The starting design is a nanobody modelled against a ferrous iron transporter FeoA-like domain-containing protein.

Target sequence: MELSKLQQGQEATIIGFDGLSNDVRKKLMVMGLLPNTPIKLIRFAPMGDPIQVEVRGVSIAVRANMAASILVEVK

Starting nanobody: QVQLVESGGGLVQAGGSLRLSCAASGSILRIDEVGWYRQAPGKQRELVAVIADDGRTKYADSVEGRSTISSDNAKNTVYLQLSSLKPEDTAVYYCNAFFPFRGNPDLFALYWGQGTQVTVSS

The two are predicted to dock like this:
């Protein structure tokens, strides 16, 4: 499922990317958004975009349309 | 490195006004969105007001009509004007901002300030 479709507080594991160029994938992976990496949706920004996530113990935010291209698996 | 510093808090009588400031310093490229939050003892942190880089604003119902959020981009400062203050507005007020990473416009760092205390006496 898409990262953007998680609920607030929901945890998942990154499994891949959909429709992203190699350059964009590399930029995401440099920031710690790697396959087989746990990720938690913390909240949506008050204006609804971007989305705050926690990965590898660090909070970052991701633009909503970019989060739709990050594939996750909920367990 | 970016730092957010809140100021302007203090003790004020009910019905009074305060202007809170959130100043950003450090290697600042652009602020995407700045929000003011507050947390009273024993309560969860709640949104008060937010301003986006395009000037759009949003206010929590609890302060709508008696608060104004504004920005001074030349000073990298966002202001929250509170008026008609009530004892229930007593809280620590925090600012929070999103800063896009250089070269990664779809990713943002998040920063919180240390907070400024607002105490409203009756």

Residues are numbered sequentially along each chain, not by an antibody scheme. The binder's CDR3 supplies most of the interface: F101, N104 and L107 lie against the target helix bearing K27, L28 and M31, while F108 and L110 follow the target strand around A61. The binder's CDR2 and neighboring residues meet the target loop at P46 and M47, and its CDR1 residue D32 forms a salt bridge with target R63.

All structures here are computed, so every effect on binding is a prediction, not a measurement. Each variant is built on and compared with the reference, the best design so far.

## Variant 1: F108Q

Binder F108 rests against target P50, A61 and R63 and shares a backbone hydrogen bond with A61. With glutamine there, the design comes out far behind in the prediction. No reliable pose emerges, but losing a broad nonpolar ring is a plausible cause.

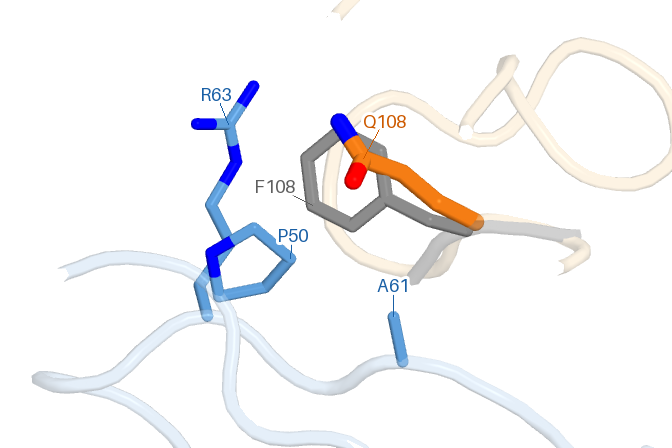
F108Q beside target P50, A61 and R63, with the old side chain gray, the new one orange and target residues blue. Here and below, any dashes link polar atoms that lie close in one sampled model; a bond that most other predictions lack is treated as absent in the text.

## Variant 2: L107R

Arginine replaces binder L107, which touches target L28, M31 and V62. The substitution is predicted to impair binding severely. The complex cannot be modelled with confidence; a charge is probably hard to accommodate in this hydrophobic patch.

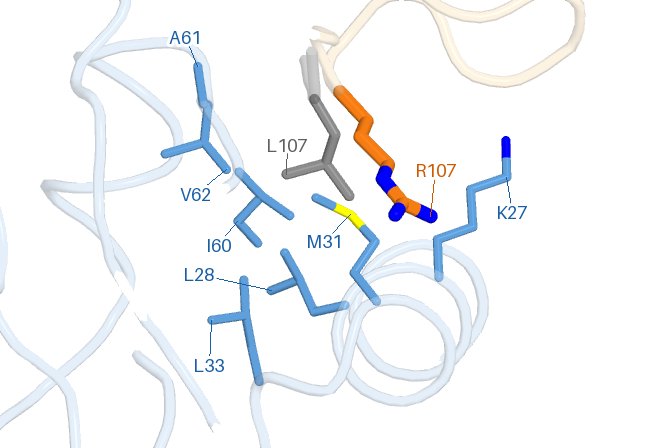
L107R near target L28, M31 and V62.

## Variant 3: N104Y

Binder N104, lying against target K27, becomes tyrosine. The modelled interface improves, and this variant becomes the reference. Y104 contacts target D23, V24 and K27 and hydrogen-bonds to D23. Broader coverage of the helix may outweigh the lost hydrogen bond between binder G103 and target K27.

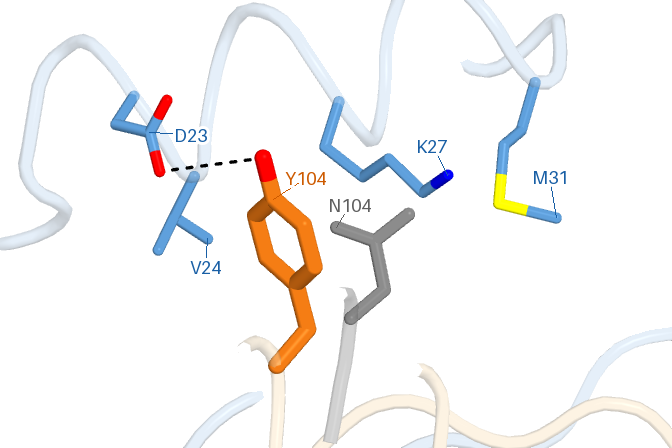
N104Y with target D23, V24, K27 and M31.

## Variant 4: L107I

Binder L107, now touching target K27, L28 and M31, changes to its isomer isoleucine. Predicted binding is about the same, so the reference keeps leucine. I107 trades target M31 for M66, suggesting that the patch accepts either hydrophobic shape.

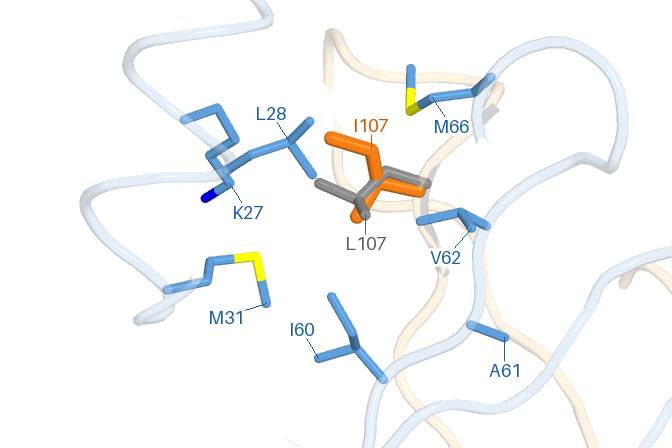
L107I among target K27, L28, M31 and M66.

## Variant 5: L107Q

Glutamine replaces the same leucine against target K27, L28 and M31. This variant scores far below the reference. Q107 still touches L28 and M31 and hydrogen-bonds to the K27 backbone, but that bond probably cannot repay the cost of taking a polar amide out of water.

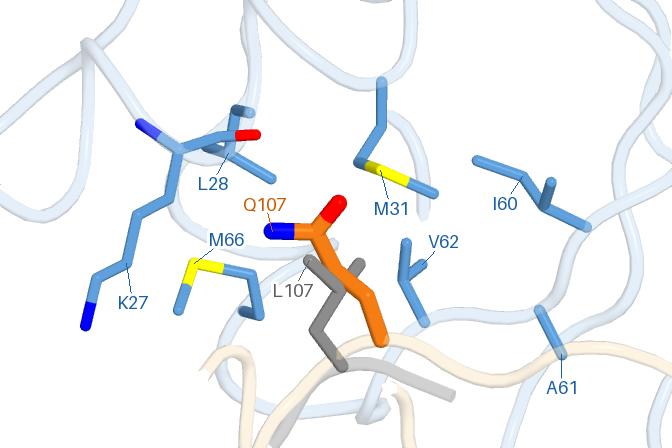
L107Q beside target K27, L28 and M31.

## Variant 6: F108W

Binder F108, seated on target P50, A61 and R63, becomes tryptophan. This is expected to reduce affinity sharply, and no dependable pose results. Together with F108Q, it suggests that the site needs both nonpolar character and a size close to phenylalanine's.

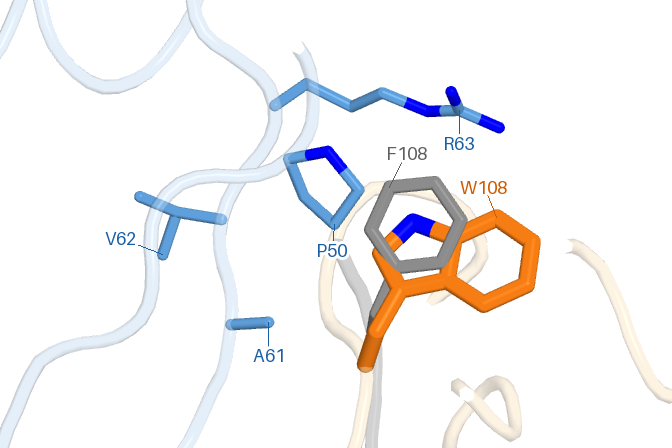
F108W with target P50, A61, V62 and R63.

## Variant 7: E33Q

In CDR1, glutamine replaces E33, which leans on target M47. The variant comes out ahead in the prediction and is carried forward. Q33 keeps that contact and adds hydrogen bonds to the backbone of target M47 and D49. The likely advantage is that an amide can donate hydrogen bonds and brings no negative charge toward D49.

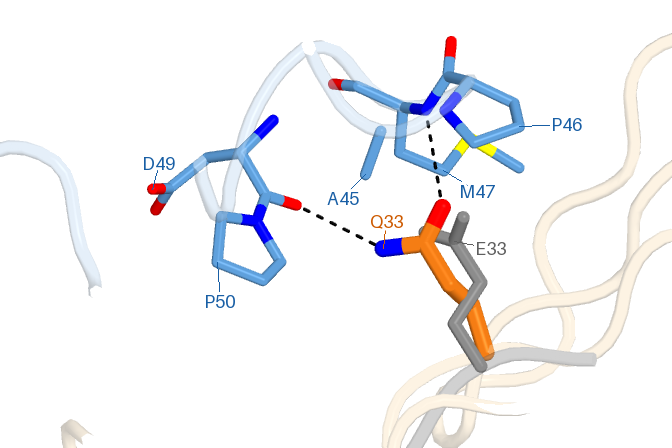
E33Q at the target loop containing M47 and D49.

## Variant 8: F98Y, F99I, L107I, L110I

In CDR3, F98 touches target A45, P50 and A61, while F99 has no steady partner. Binder L107 meets target K27, L28 and M31, and binder L110 meets target Q52, I60 and A61. Together the substitutions are predicted to improve binding, and all four enter the reference.

Y98 and I110 keep their predecessors' partners, I99 gains none, and I107 again trades target M31 for M66. Binder Y37 and N96 lose their hydrogen bonds to target R43. These contacts do not explain the gain, and no single substitution can claim it.

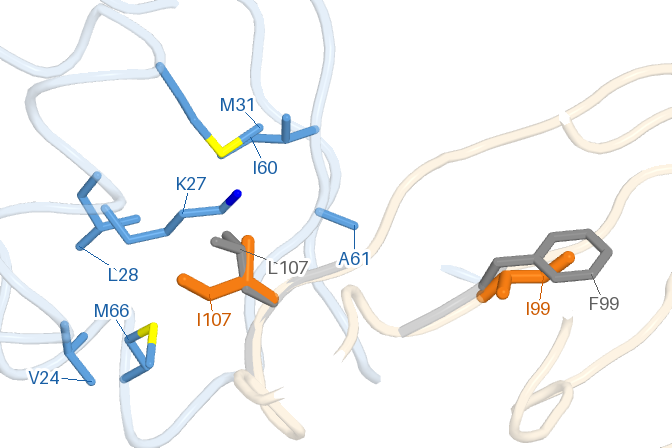
L107I and F99I, with target K27, L28, M31 and M66.

## Variant 9: V50F, Y98F, Y104G, F108G

Binder V50 touches target P46 and M47, Y104 covers target V24 and K27, and Y98 and F108 share target P50 and A61. With these substitutions, the modelled interface deteriorates greatly. F50 and F98 remain in contact, but G104 has no steady partner and G108 keeps only its backbone bond. Removing two rings probably matters, though neither loss is isolated.

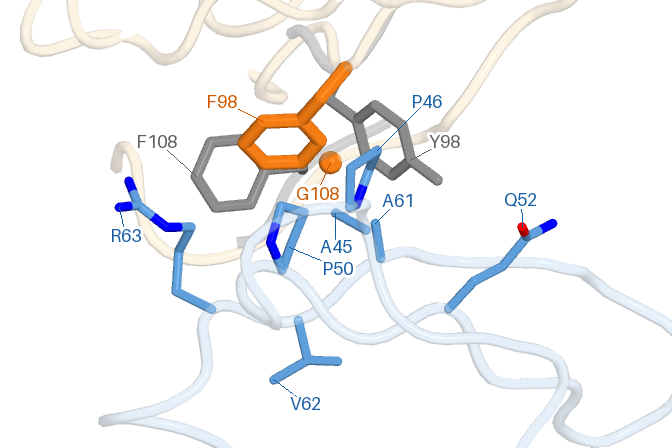
Y98F and F108G near target A45, P50, A61 and R63.

## Variant 10: R30S, T57N, K58F, Y98R

Binder R30 sits near the like-charged target R63, and T57 grazes target M47. Binder K58 touches M47 and bonds to the target's P46 backbone, while Y98 rests on target A45, P50 and A61. The combination scores far below the reference.

S30 and N57 make no steady contact, F58 lacks the hydrogen bond, and R98 puts a charge on nonpolar residues. Either of the last two changes could contribute.

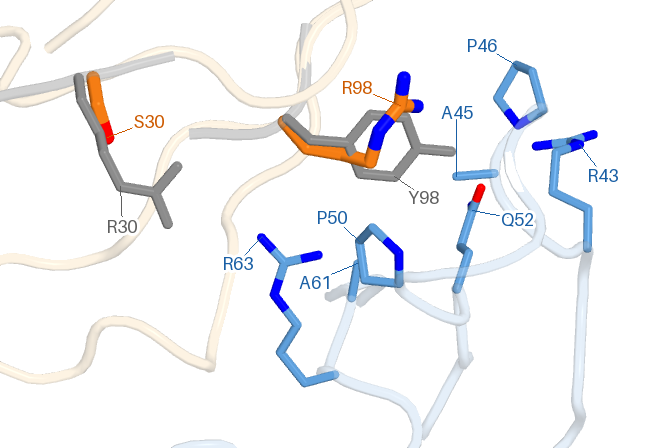
Y98R and R30S with target R43, A45, P50, A61 and R63.

## Variant 11: K58T, Y98I, D106Y, F108I

Binder K58, D106 and F108 hydrogen-bond to the target backbone at P46, R63 and A61 respectively, and Y98 touches target A45, P50 and A61. Changing all four is expected to reduce affinity greatly. The pose is too uncertain to interpret, although earlier variants make the loss of F108 a suspect.

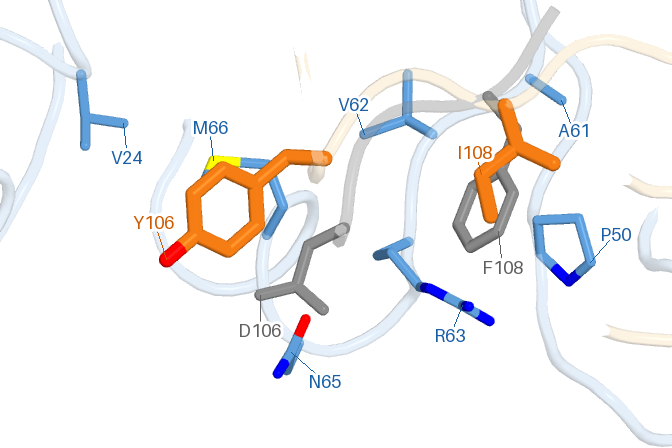
D106Y and F108I near target P50, A61, R63 and M66.

## Variant 12: T57S

Serine replaces CDR2 residue T57, which only brushes target M47. The prediction is essentially unchanged, and the reference stands. S57 has no persistent contact, so this position appears peripheral.

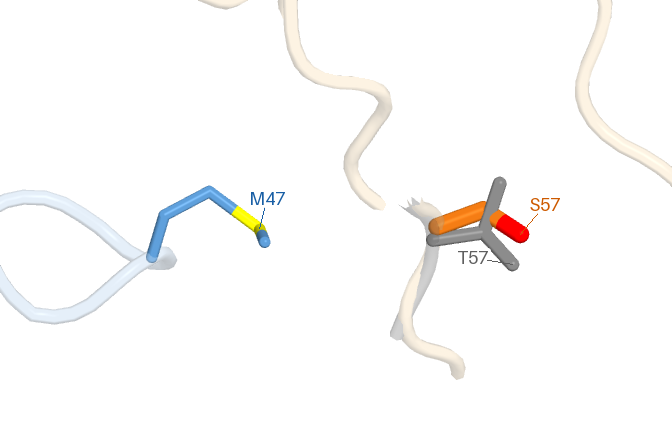
T57S beside target M47.

## Variant 13: D106M

Binder D106, which touches target R63 and M66 and pairs with the R63 backbone, becomes methionine. The variant scores about level with the reference and is not adopted. M106 keeps those interactions and adds target N65. The backbone bond may matter more here than the side chain.

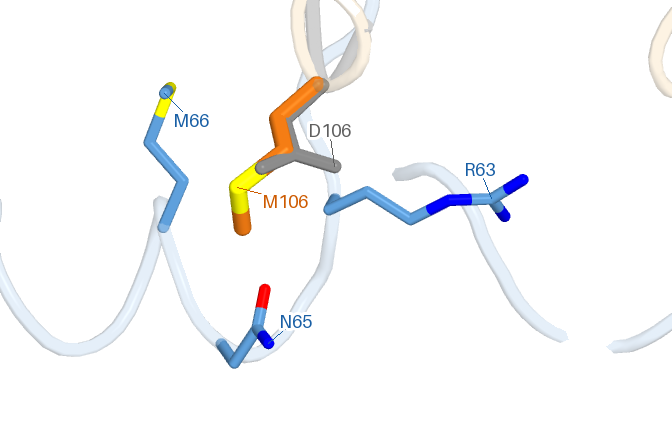
D106M with target R63, N65 and M66.

## Variant 14: Y104R

Arginine takes the place of binder Y104 on target V24 and K27. The substitution is predicted to impair binding. R104 loses V24 and brings its positive charge close to K27, which binder F101 and I107 no longer touch. Repulsion and reduced packing are both likely contributors.

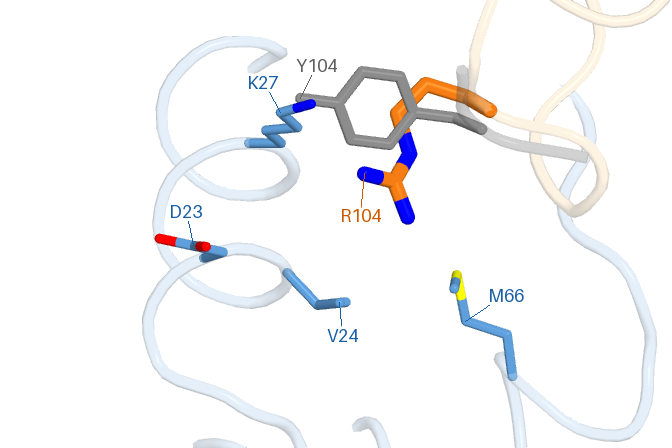
Y104R near target D23, V24 and K27.

## Variant 15: Y98E

Binder Y98, on target A45, P50 and A61, becomes glutamate. The design comes out behind in the prediction. E98 forms a salt bridge with target R43, and binder Y37 and N96 regain their bonds to it, but the contacts with A45 and A61 from this position disappear. Covering the nonpolar surface seems worth more than these polar gains.

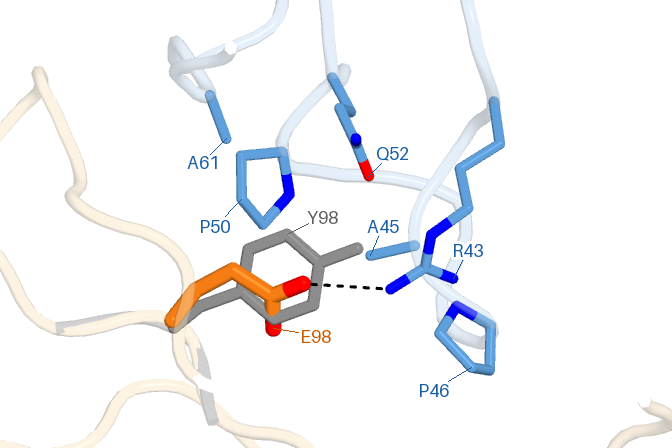
Y98E with target R43, A45, P50 and A61.

## Variant 16: D32E, Q33E, Y104D, I110V

Binder D32 pairs with target R63, and Q33 bonds to target M47 and D49. Binder Y104 covers target V24 and K27, and I110 touches target Q52, I60 and A61. The modelled interface deteriorates when all four change.

E32 keeps its salt bridge and D104 forms one with K27, but E33 lacks the hydrogen bonds and V110 reaches only Q52. The new charge pair apparently cannot offset the combined losses.

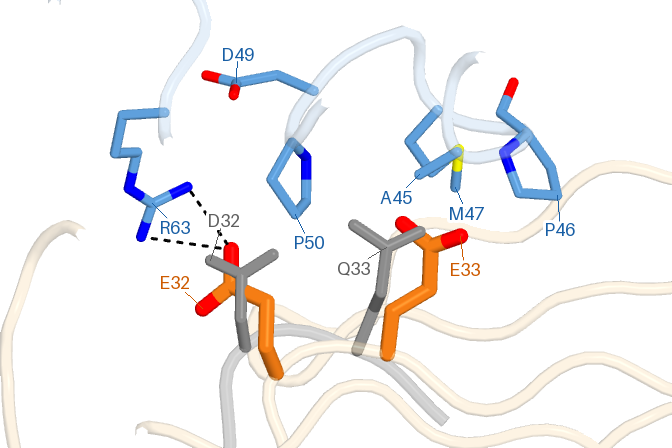
Q33E and D32E near target M47, D49 and R63.

## Variant 17: F101L, Y104F, D106N, I107R

Binder F101, Y104 and I107 cluster around target K27, while D106 lies on target R63 and M66. This set scores far below the reference. N106 preserves its contacts, but L101 disengages, F104 shifts to target V30, and R107 moves to target M31 and I60. The result echoes L107R, though arginine cannot be singled out here.

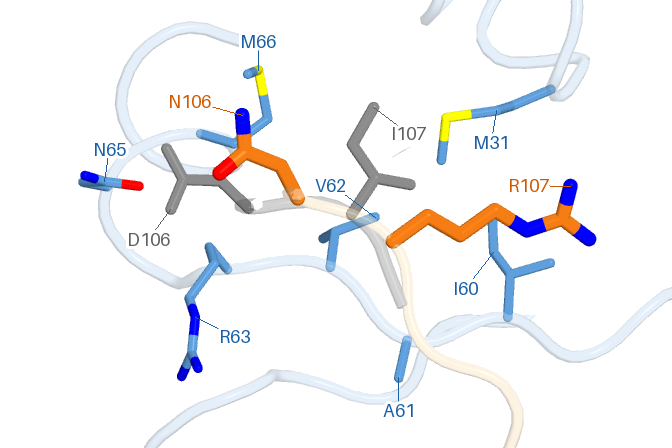
I107R and D106N with target M31, I60, R63 and M66.

## What the predictions favor

The best design overall is variant 8, which carries E33Q, F98Y, F99I, N104Y, L107I and L110I. It comes out far ahead of the start in the prediction, with a confidently modelled interface.

Final nanobody: QVQLVESGGGLVQAGGSLRLSCAASGSILRIDQVGWYRQAPGKQRELVAVIADDGRTKYADSVEGRSTISSDNAKNTVYLQLSSLKPEDTAVYYCNAYIPFRGYPDIFAIYWGQGTQVTVSS

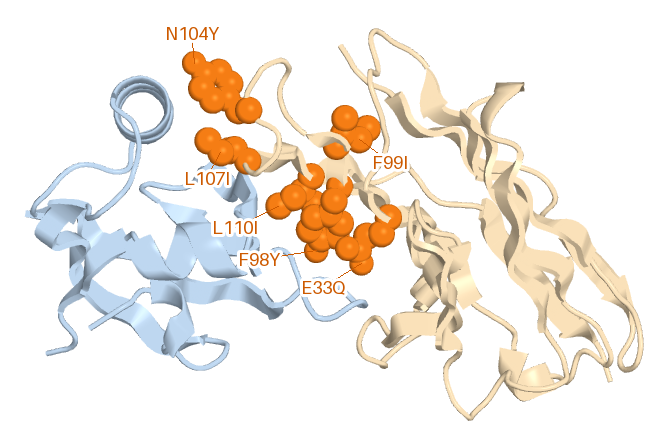
The final complex, with the target pale blue, the binder pale orange and side chains that differ from the start as orange spheres.

The predictions favor a CDR3 that covers the target's nonpolar surfaces while pairing with its backbone at A61 and R63. On the binder, that means phenylalanine at 108, leucine or isoleucine at 107 and 110, an aromatic ring at 98, and tyrosine at 104 against the target helix. At the target's P46 to D49 loop, they favor glutamine at binder position 33, and the best design also retains the hydrogen bond from its K58. Binder positions 57 and 106 appear more permissive, accepting serine and methionine respectively.

The predictions disfavor polar or charged side chains at binder position 107, glutamine or the bulkier tryptophan at 108, a charge at 98, and arginine at 104 beside target K27. A new hydrogen bond or salt bridge is not expected to help when it comes at the expense of hydrophobic packing.